User: The target is Phosphotyrosine protein phosphatase I domain-containing protein.

Target sequence: MGSNEKISVLMVCLGNICRSPMAEAVFRHVAQEHNLLDKFDVIDSAGTGAYHVGSPPDSRSVSECKKNGVAVSHRARQVRKEDFERFDYILAMDEENLENLERKRGRKEGRAKVMMFGDFADEGSGVVVEDPYYGGQRGFEVNFGQCRGFSENFMRRVLGVDI

Starting binder: GLSDGITAERLEALLRELAELEEEMEAAADEDEDRDDAIERVVIAYARARFRRLFGDDDETLPAFLRGFYFFRHGRMSAEEVHEKMEELFA

Structure prediction before any mutation:
């Protein structure tokens, strides 16, 4: 842990409108539910691409979160080089995101641990949170369940708590 | 659905125009790790302006086009598939 012992986490997908704003919101919600929010400094999300910078989250992501009692509030932004020094964990939704992040980081050894969010699956590692943009509503439902489960396991494993 | 002005032919032409622009910029630029992000931003800004000029603007159609351009540029969708997927989304 760093000197302040609080953890900063950045959720990353391509556009920062569907998956990573949902992951951010769900992660924060899970932390609140278990009285763990004070263990985190910054919980945020970003995109690898600039395609949707400035946009609010996709209405389908907001709707799915709302159905489950989770509020979403964000404006899309692109990953910056500073993020690799600011965050302890940068969690990619899929393998394309991860590859892009590793390329943006370059050879520098930053503070951040760059890995798949799905490394926190119940079984296995590297489980993909699929891009739901051109799919049906089911993709958003699947994404939500994944985000909840991965968030819980992150907290169990990284914080050593029994939740 | 999509507006009458957003035809497959016109959308496909725009996708190819944008891909050619991006390729030209990549060929002209010095290799470095920041090049690709800078080029992407310029191409996206141009795409927004071109799309608005050709088709007008709305909060849903332009973002869908930009996501389609990403999939087209990365070999995930053909230009025809981008149009088909956009029609399905806004049906």
């Amino acid at each position: 842990m760093g000197s302040n012992e609080k953890i900063s986490v950045l959720m990353v997908c391509l556009g920062n409108i569907c998956r990573s704003p949902m992951a951010e919101a769900v992660f924060r919600h899970v932390a609140q539910e278990h009285n763990l929010l004070d263990k985190f400094d910054v919980i945020d999300s970003a995109g690898t691409g600039a395609y949707h910078v400035g946009s609010p989250p996709d209405s389908r992501s907001v709707s799915e979160c709302k159905k489950n009692g989770v509020a979403v509030s964000h404006r899309a932004r692109q990953v910056r080089k500073e993020d690799f020094e600011r965050f302890d964990y940068i969690l990619a939704m899929d393998e394309e995101n991860l590859e892009n992040l590793e390329r943006k980081r370059g050879r520098k050894e930053g503070r951040a641990k760059v890995m798949m969010f799905g490394d926190f699956a119940d079984e296995g590692s590297g489980v993909v949170v699929e891009d739901p943009y051109y799919g049906g509503q089911r993709g958003f439902e699947v994404n939500f369940g994944q985000c909840r489960g991965f968030s819980e396991n992150f907290m169990r494993r990284v914080l050593g708590v029994d939740i | 659905g999509l507006s009458d002005g957003i035809t497959a032919e016109r959308l496909e032409a725009l996708l190819r125009e944008l891909a050619e622009l991006e390729e030209e910029m990549e060929a002209a630029a010095d290799e470095d790790e920041d090049r690709d992000d800078a080029i992407e931003r310029v191409v996206i800004a141009y795409a927004r302006a071109r799309f608005r000029r050709l088709f007008g603007d709305d909060d849903e159609t332009l973002p869908a086009f930009l996501r389609g351009f990403y999939f087209f540029r990365h070999g995930r969708m053909s230009a025809e598939e981008v149009h088909e997927k956009m029609e399905e989304l806004f049906a």

Reply: All structures and binding changes here come from computation, not measurement.

User: With the starting binder as the template, is there gain, loss or no change from valine in place of its Ile44 and glutamate in place of its Phe69?

Reply: A predicted loss. Valine keeps target Tyr51 but no longer reaches target Ala50. Position 69 only grazes that tyrosine either way.

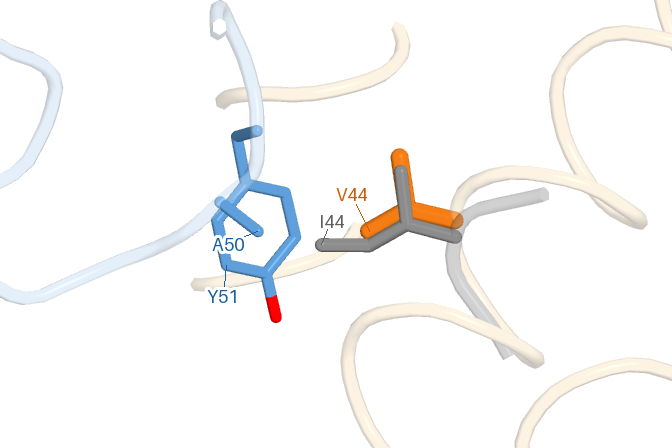
Valine in place of Ile44 near target Ala50 and Tyr51, with old side chains gray, new ones orange and target residues blue. Here and below, any dashes link polar atoms that lie close in one sampled model; the text goes by what most predictions agree on, which may be fewer bonds.

User: True or false: proline in place of Asp34 and glycine in place of Arg41 loosen binding.

Reply: True, as modelled. Binder Glu33 and Asp34 lose their salt bridges to target Lys81, and Arg41's hydrogen bond to target Gln78 disappears. Both replacements may also destabilize helix 2.

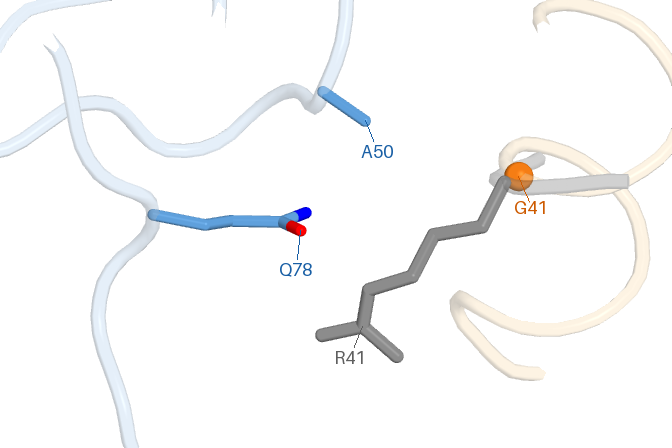
Glycine in place of Arg41, near target Ala50 and Gln78.

User: Do valine in place of Ile44 and histidine in place of Arg67 strengthen binding?

Reply: Yes, stronger binding is predicted, and this variant becomes the template. On helix 3, histidine trades a salt bridge with target Asp131 for a hydrogen bond, keeping target His52, Tyr133 and Tyr134 but releasing Leu14. Its compact polar ring may suit these loops, though neither replacement is tested alone.

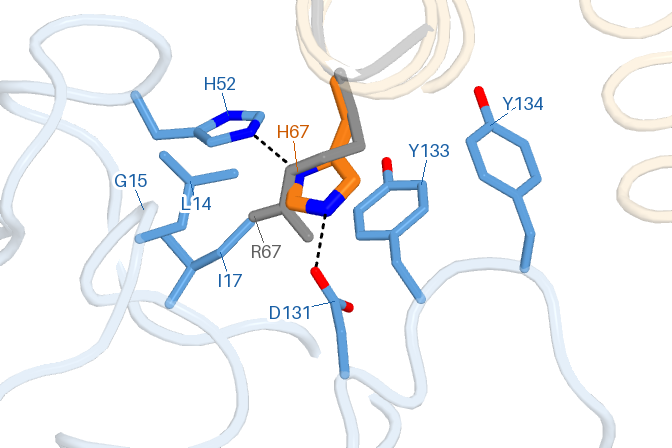
Histidine in place of Arg67, near target His52, Asp131, Tyr133 and Tyr134.

User: Gain, loss or no change from asparagine in place of Phe65 and tyrosine in place of Arg76?

Reply: A large predicted loss. Tyrosine hydrogen-bonds to target Glu96 but cannot reproduce the loop arginine's salt bridge. Phe65 hardly meets the target, so it may instead support the binder's fold.

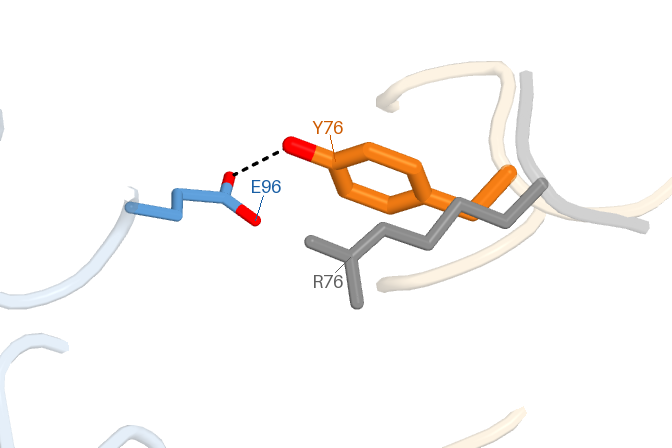
Tyrosine in place of Arg76, near target Glu96.

User: True or false: asparagine in place of Arg41 and serine in place of His67 weaken binding.

Reply: True, and the predicted drop is large. Serine keeps target His52 and Tyr133 but misses Asp131 and Tyr134. Binder positions 40 and 41 both lose hydrogen bonds to target Gln78. The replacements seem too short.

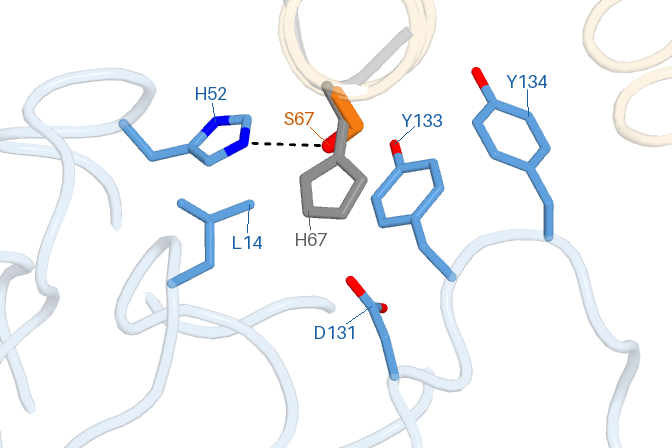
Serine in place of His67, near target His52, Asp131 and Tyr134.

User: Do methionine in place of Pro63 and phenylalanine in place of His67 bring stronger binding?

Reply: No, predicted binding weakens. Both rest against target Ile17 and His52, but histidine's hydrogen bonds to target His52 and Asp131 vanish. Added nonpolar contact may not repay them.

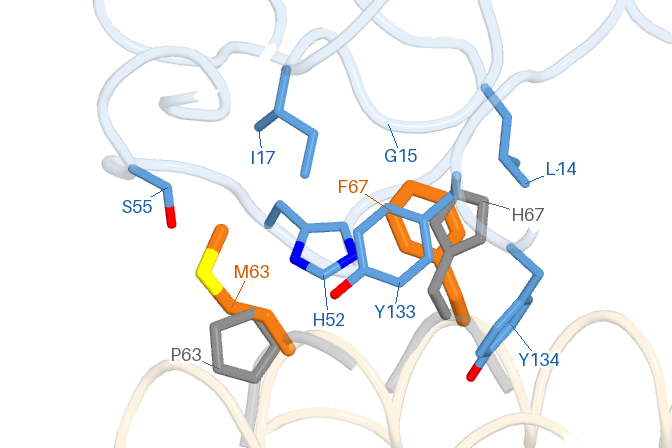
Methionine in place of Pro63 and phenylalanine in place of His67, near target Ile17 and His52.

User: Gain, loss or no change from methionine in place of both Leu66 and Phe71?

Reply: A computed loss. Leucine sits against target Tyr51, and phenylalanine against target Asp131 and Tyr134. The flexible methionines preserve little of that packing.

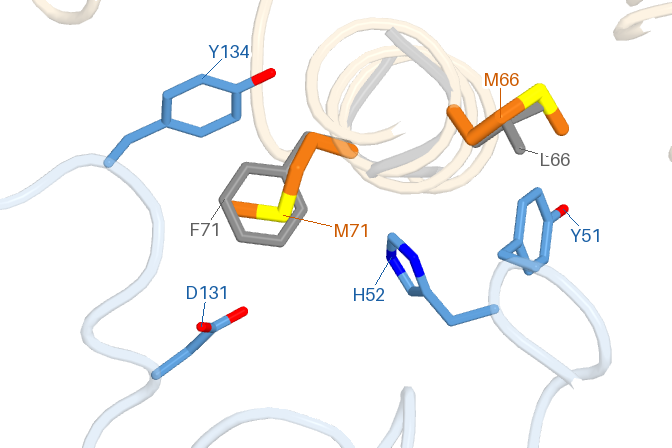
Methionines in place of Leu66 and Phe71, near target Tyr51, Asp131 and Tyr134.

User: True or false: with tryptophan in place of Phe69 and phenylalanine in place of Met86, the variant binds less tightly than the template.

Reply: True, by prediction. Tryptophan still meets target Tyr51, but position 86 on helix 4 leaves target Tyr134, and binder Arg41 loses its bond to target Gln78.

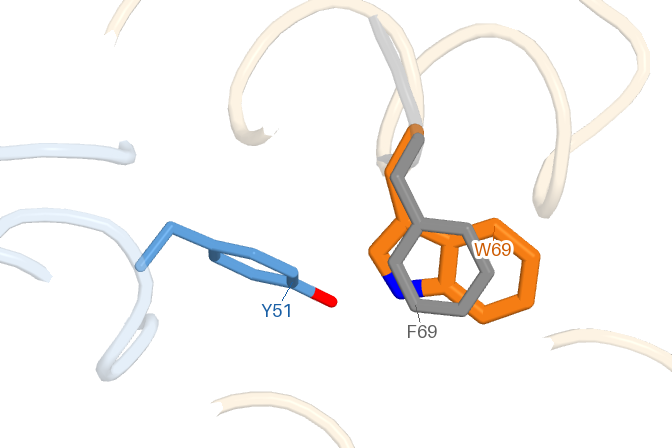
Tryptophan in place of Phe69, near target Tyr51.

User: Do lysine in place of Pro63 and glutamate in place of Tyr70 tighten binding?

Reply: No, weaker binding is expected. Lysine, like proline, only brushes the target. Glutamate keeps target Leu14 and Tyr51 but loses the hydrogen bond to target Glu96, whose like charge may repel it.

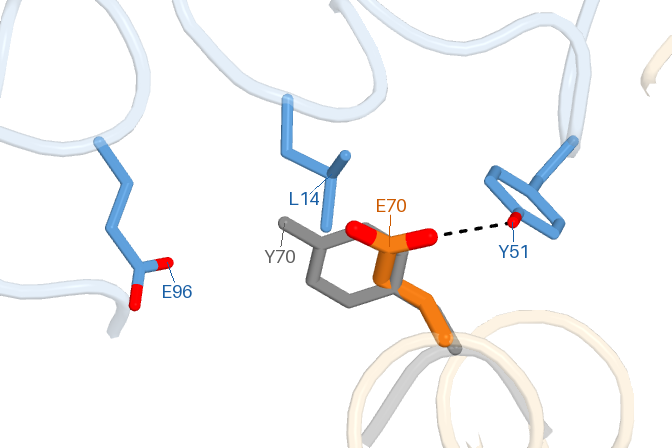
Glutamate in place of Tyr70, near target Leu14, Tyr51 and Glu96.

User: Gain, loss or no change from aspartate in place of Glu40 and alanine in place of Val44?

Reply: A modelled loss. The shorter aspartate retains glutamate's hydrogen bonds but not its packing against target Gly49, Ala50 and Tyr51, though alanine touches the latter two. Binder Arg41 also releases target Gln78.

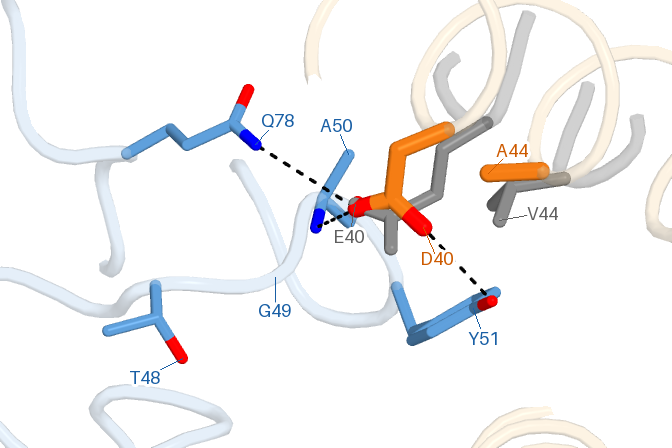
Aspartate in place of Glu40 and alanine in place of Val44, near target Gly49, Ala50, Tyr51 and Gln78.

User: True or false: glutamate in place of Arg48 and tyrosine in place of His67 loosen binding.

Reply: True, as computed. Tyrosine packs more widely and still hydrogen-bonds to target Asp131, but not His52. Glutamate forfeits arginine's bond to the backbone of target Tyr51, probably because it cannot donate one.

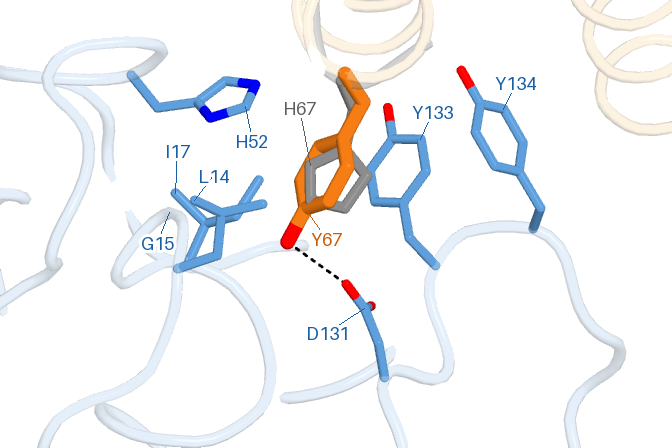
Tyrosine in place of His67, near target Ile17, His52 and Asp131.

User: Do glutamine in place of Asp34 and glutamate in place of Gly68 improve binding?

Reply: No, predicted binding is far weaker. The salt bridge from position 34 to target Lys81 goes. Glutamate bonds to target Tyr134, but binder Ala64 loses hold of target Tyr133, suggesting crowding where glycine leaves room.

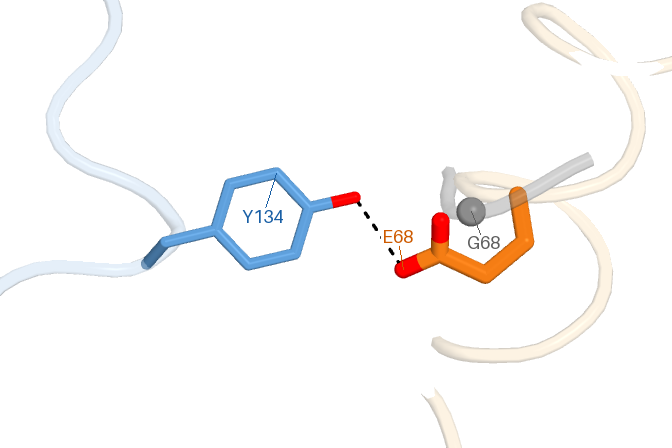
Glutamate in place of Gly68, near target Tyr134.

User: Gain, loss or no change from isoleucine in place of Val44 and threonine in place of Ala64?

Reply: Essentially no predicted change, so the template stays. Isoleucine regains target Ala50, while threonine keeps the backbone bonds to target Tyr133 and Tyr134 and adds another bond to the former. Packing lost at binder positions 40, 69 and 86 may offset this.

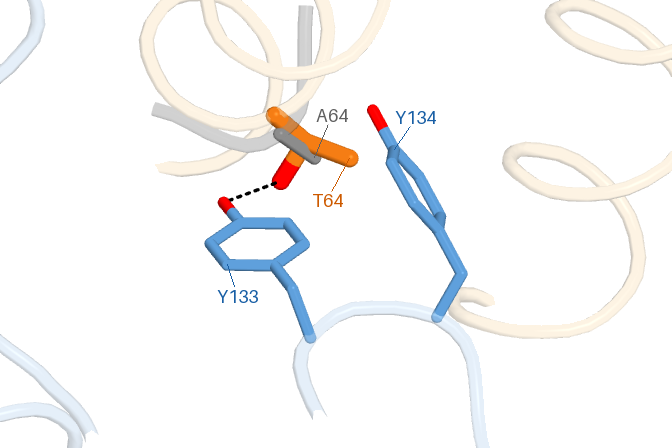
Threonine in place of Ala64, near target Tyr133 and Tyr134.

User: True or false: glutamine in place of Pro63 and leucine in place of Phe69 weaken binding.

Reply: False; this variant is predicted to bind more tightly and becomes the template. Where proline makes scant contact, glutamine's amide hydrogen-bonds to target His52 and Ser55. Leucine maintains packing against target Tyr51, which gains a bond from binder Arg73. Either replacement could contribute.

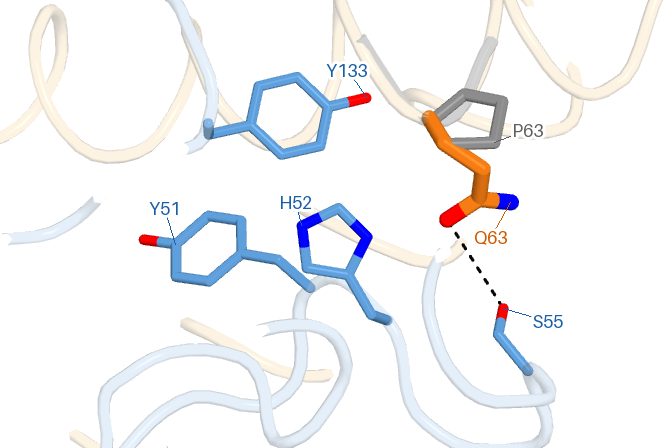
Glutamine in place of Pro63, near target His52 and Ser55.

User: Do isoleucine in place of Val44 and phenylalanine in place of His67 strengthen binding over this template?

Reply: No, modelled binding weakens. Packing extends to target Ile17, but position 67 loses its hydrogen bonds, binder Gln63 its bond to target His52, and binder Glu40 those to target Tyr51 and Gln78. Polar partners again appear to matter.

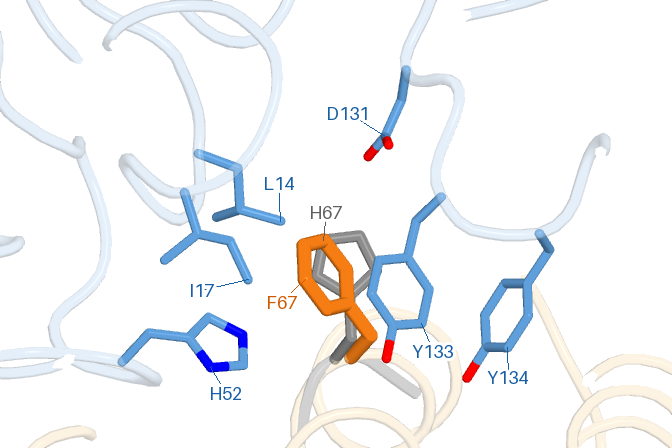
Phenylalanine in place of His67, near target Ile17, His52 and Asp131.

User: Gain, loss or no change from leucine in place of Glu33 and asparagine in place of Leu89?

Reply: A predicted loss. Uncharged leucine cannot form the salt bridge to target Lys81, and polar asparagine touches target Tyr134 but no longer Tyr133.

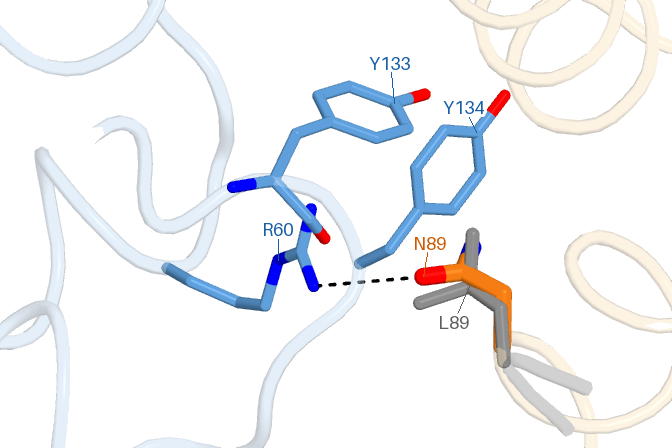
Asparagine in place of Leu89, near target Tyr133 and Tyr134.

User: Which design is best overall?

Reply: The one carrying Val44, Gln63, His67 and Leu69, predicted to bind far better than the start: GLSDGITAERLEALLRELAELEEEMEAAADEDEDRDDAIERVVVAYARARFRRLFGDDDETLQAFLHGLYFFRHGRMSAEEVHEKMEELFA

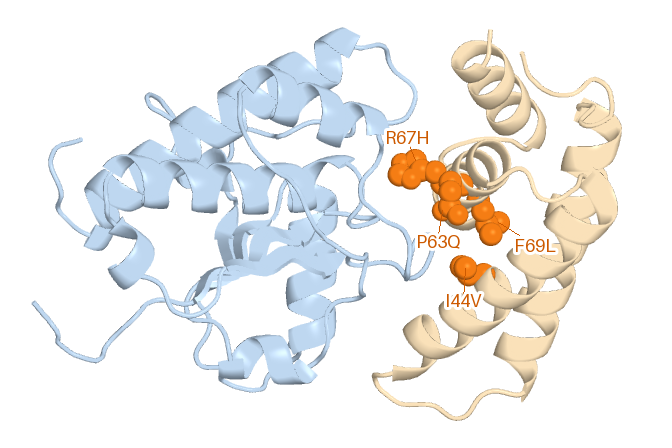
The final complex, with the target pale blue, the binder pale orange and changed side chains as orange spheres.

User: What does this target want from a binder?

Reply: Replacements come in pairs, so individual preferences are inferences. The predictions favor histidine at binder position 67, linking target His52 and Asp131, and glutamine at 63, reaching target His52 and Ser55.

They favor surrounding target Tyr51 with binder Glu40, Tyr70, leucines at 66 and 69, and valine or perhaps isoleucine at 44, with Arg48 bonding to its backbone. Target Tyr133 and Tyr134 suit small binder residues at 64 and 68, flanked by nonpolar Phe71 and Leu89. Charges pair around the site: binder Glu33 with target Lys81, binder Asp37 with target Lys104, and binder Arg76 with target Glu96.

The predictions disfavor removing those charges at 33 or 76, shortening 40 or 41, placing glutamate at 48, 68 or 70, and trading hydrogen bonds at 67 for bulk.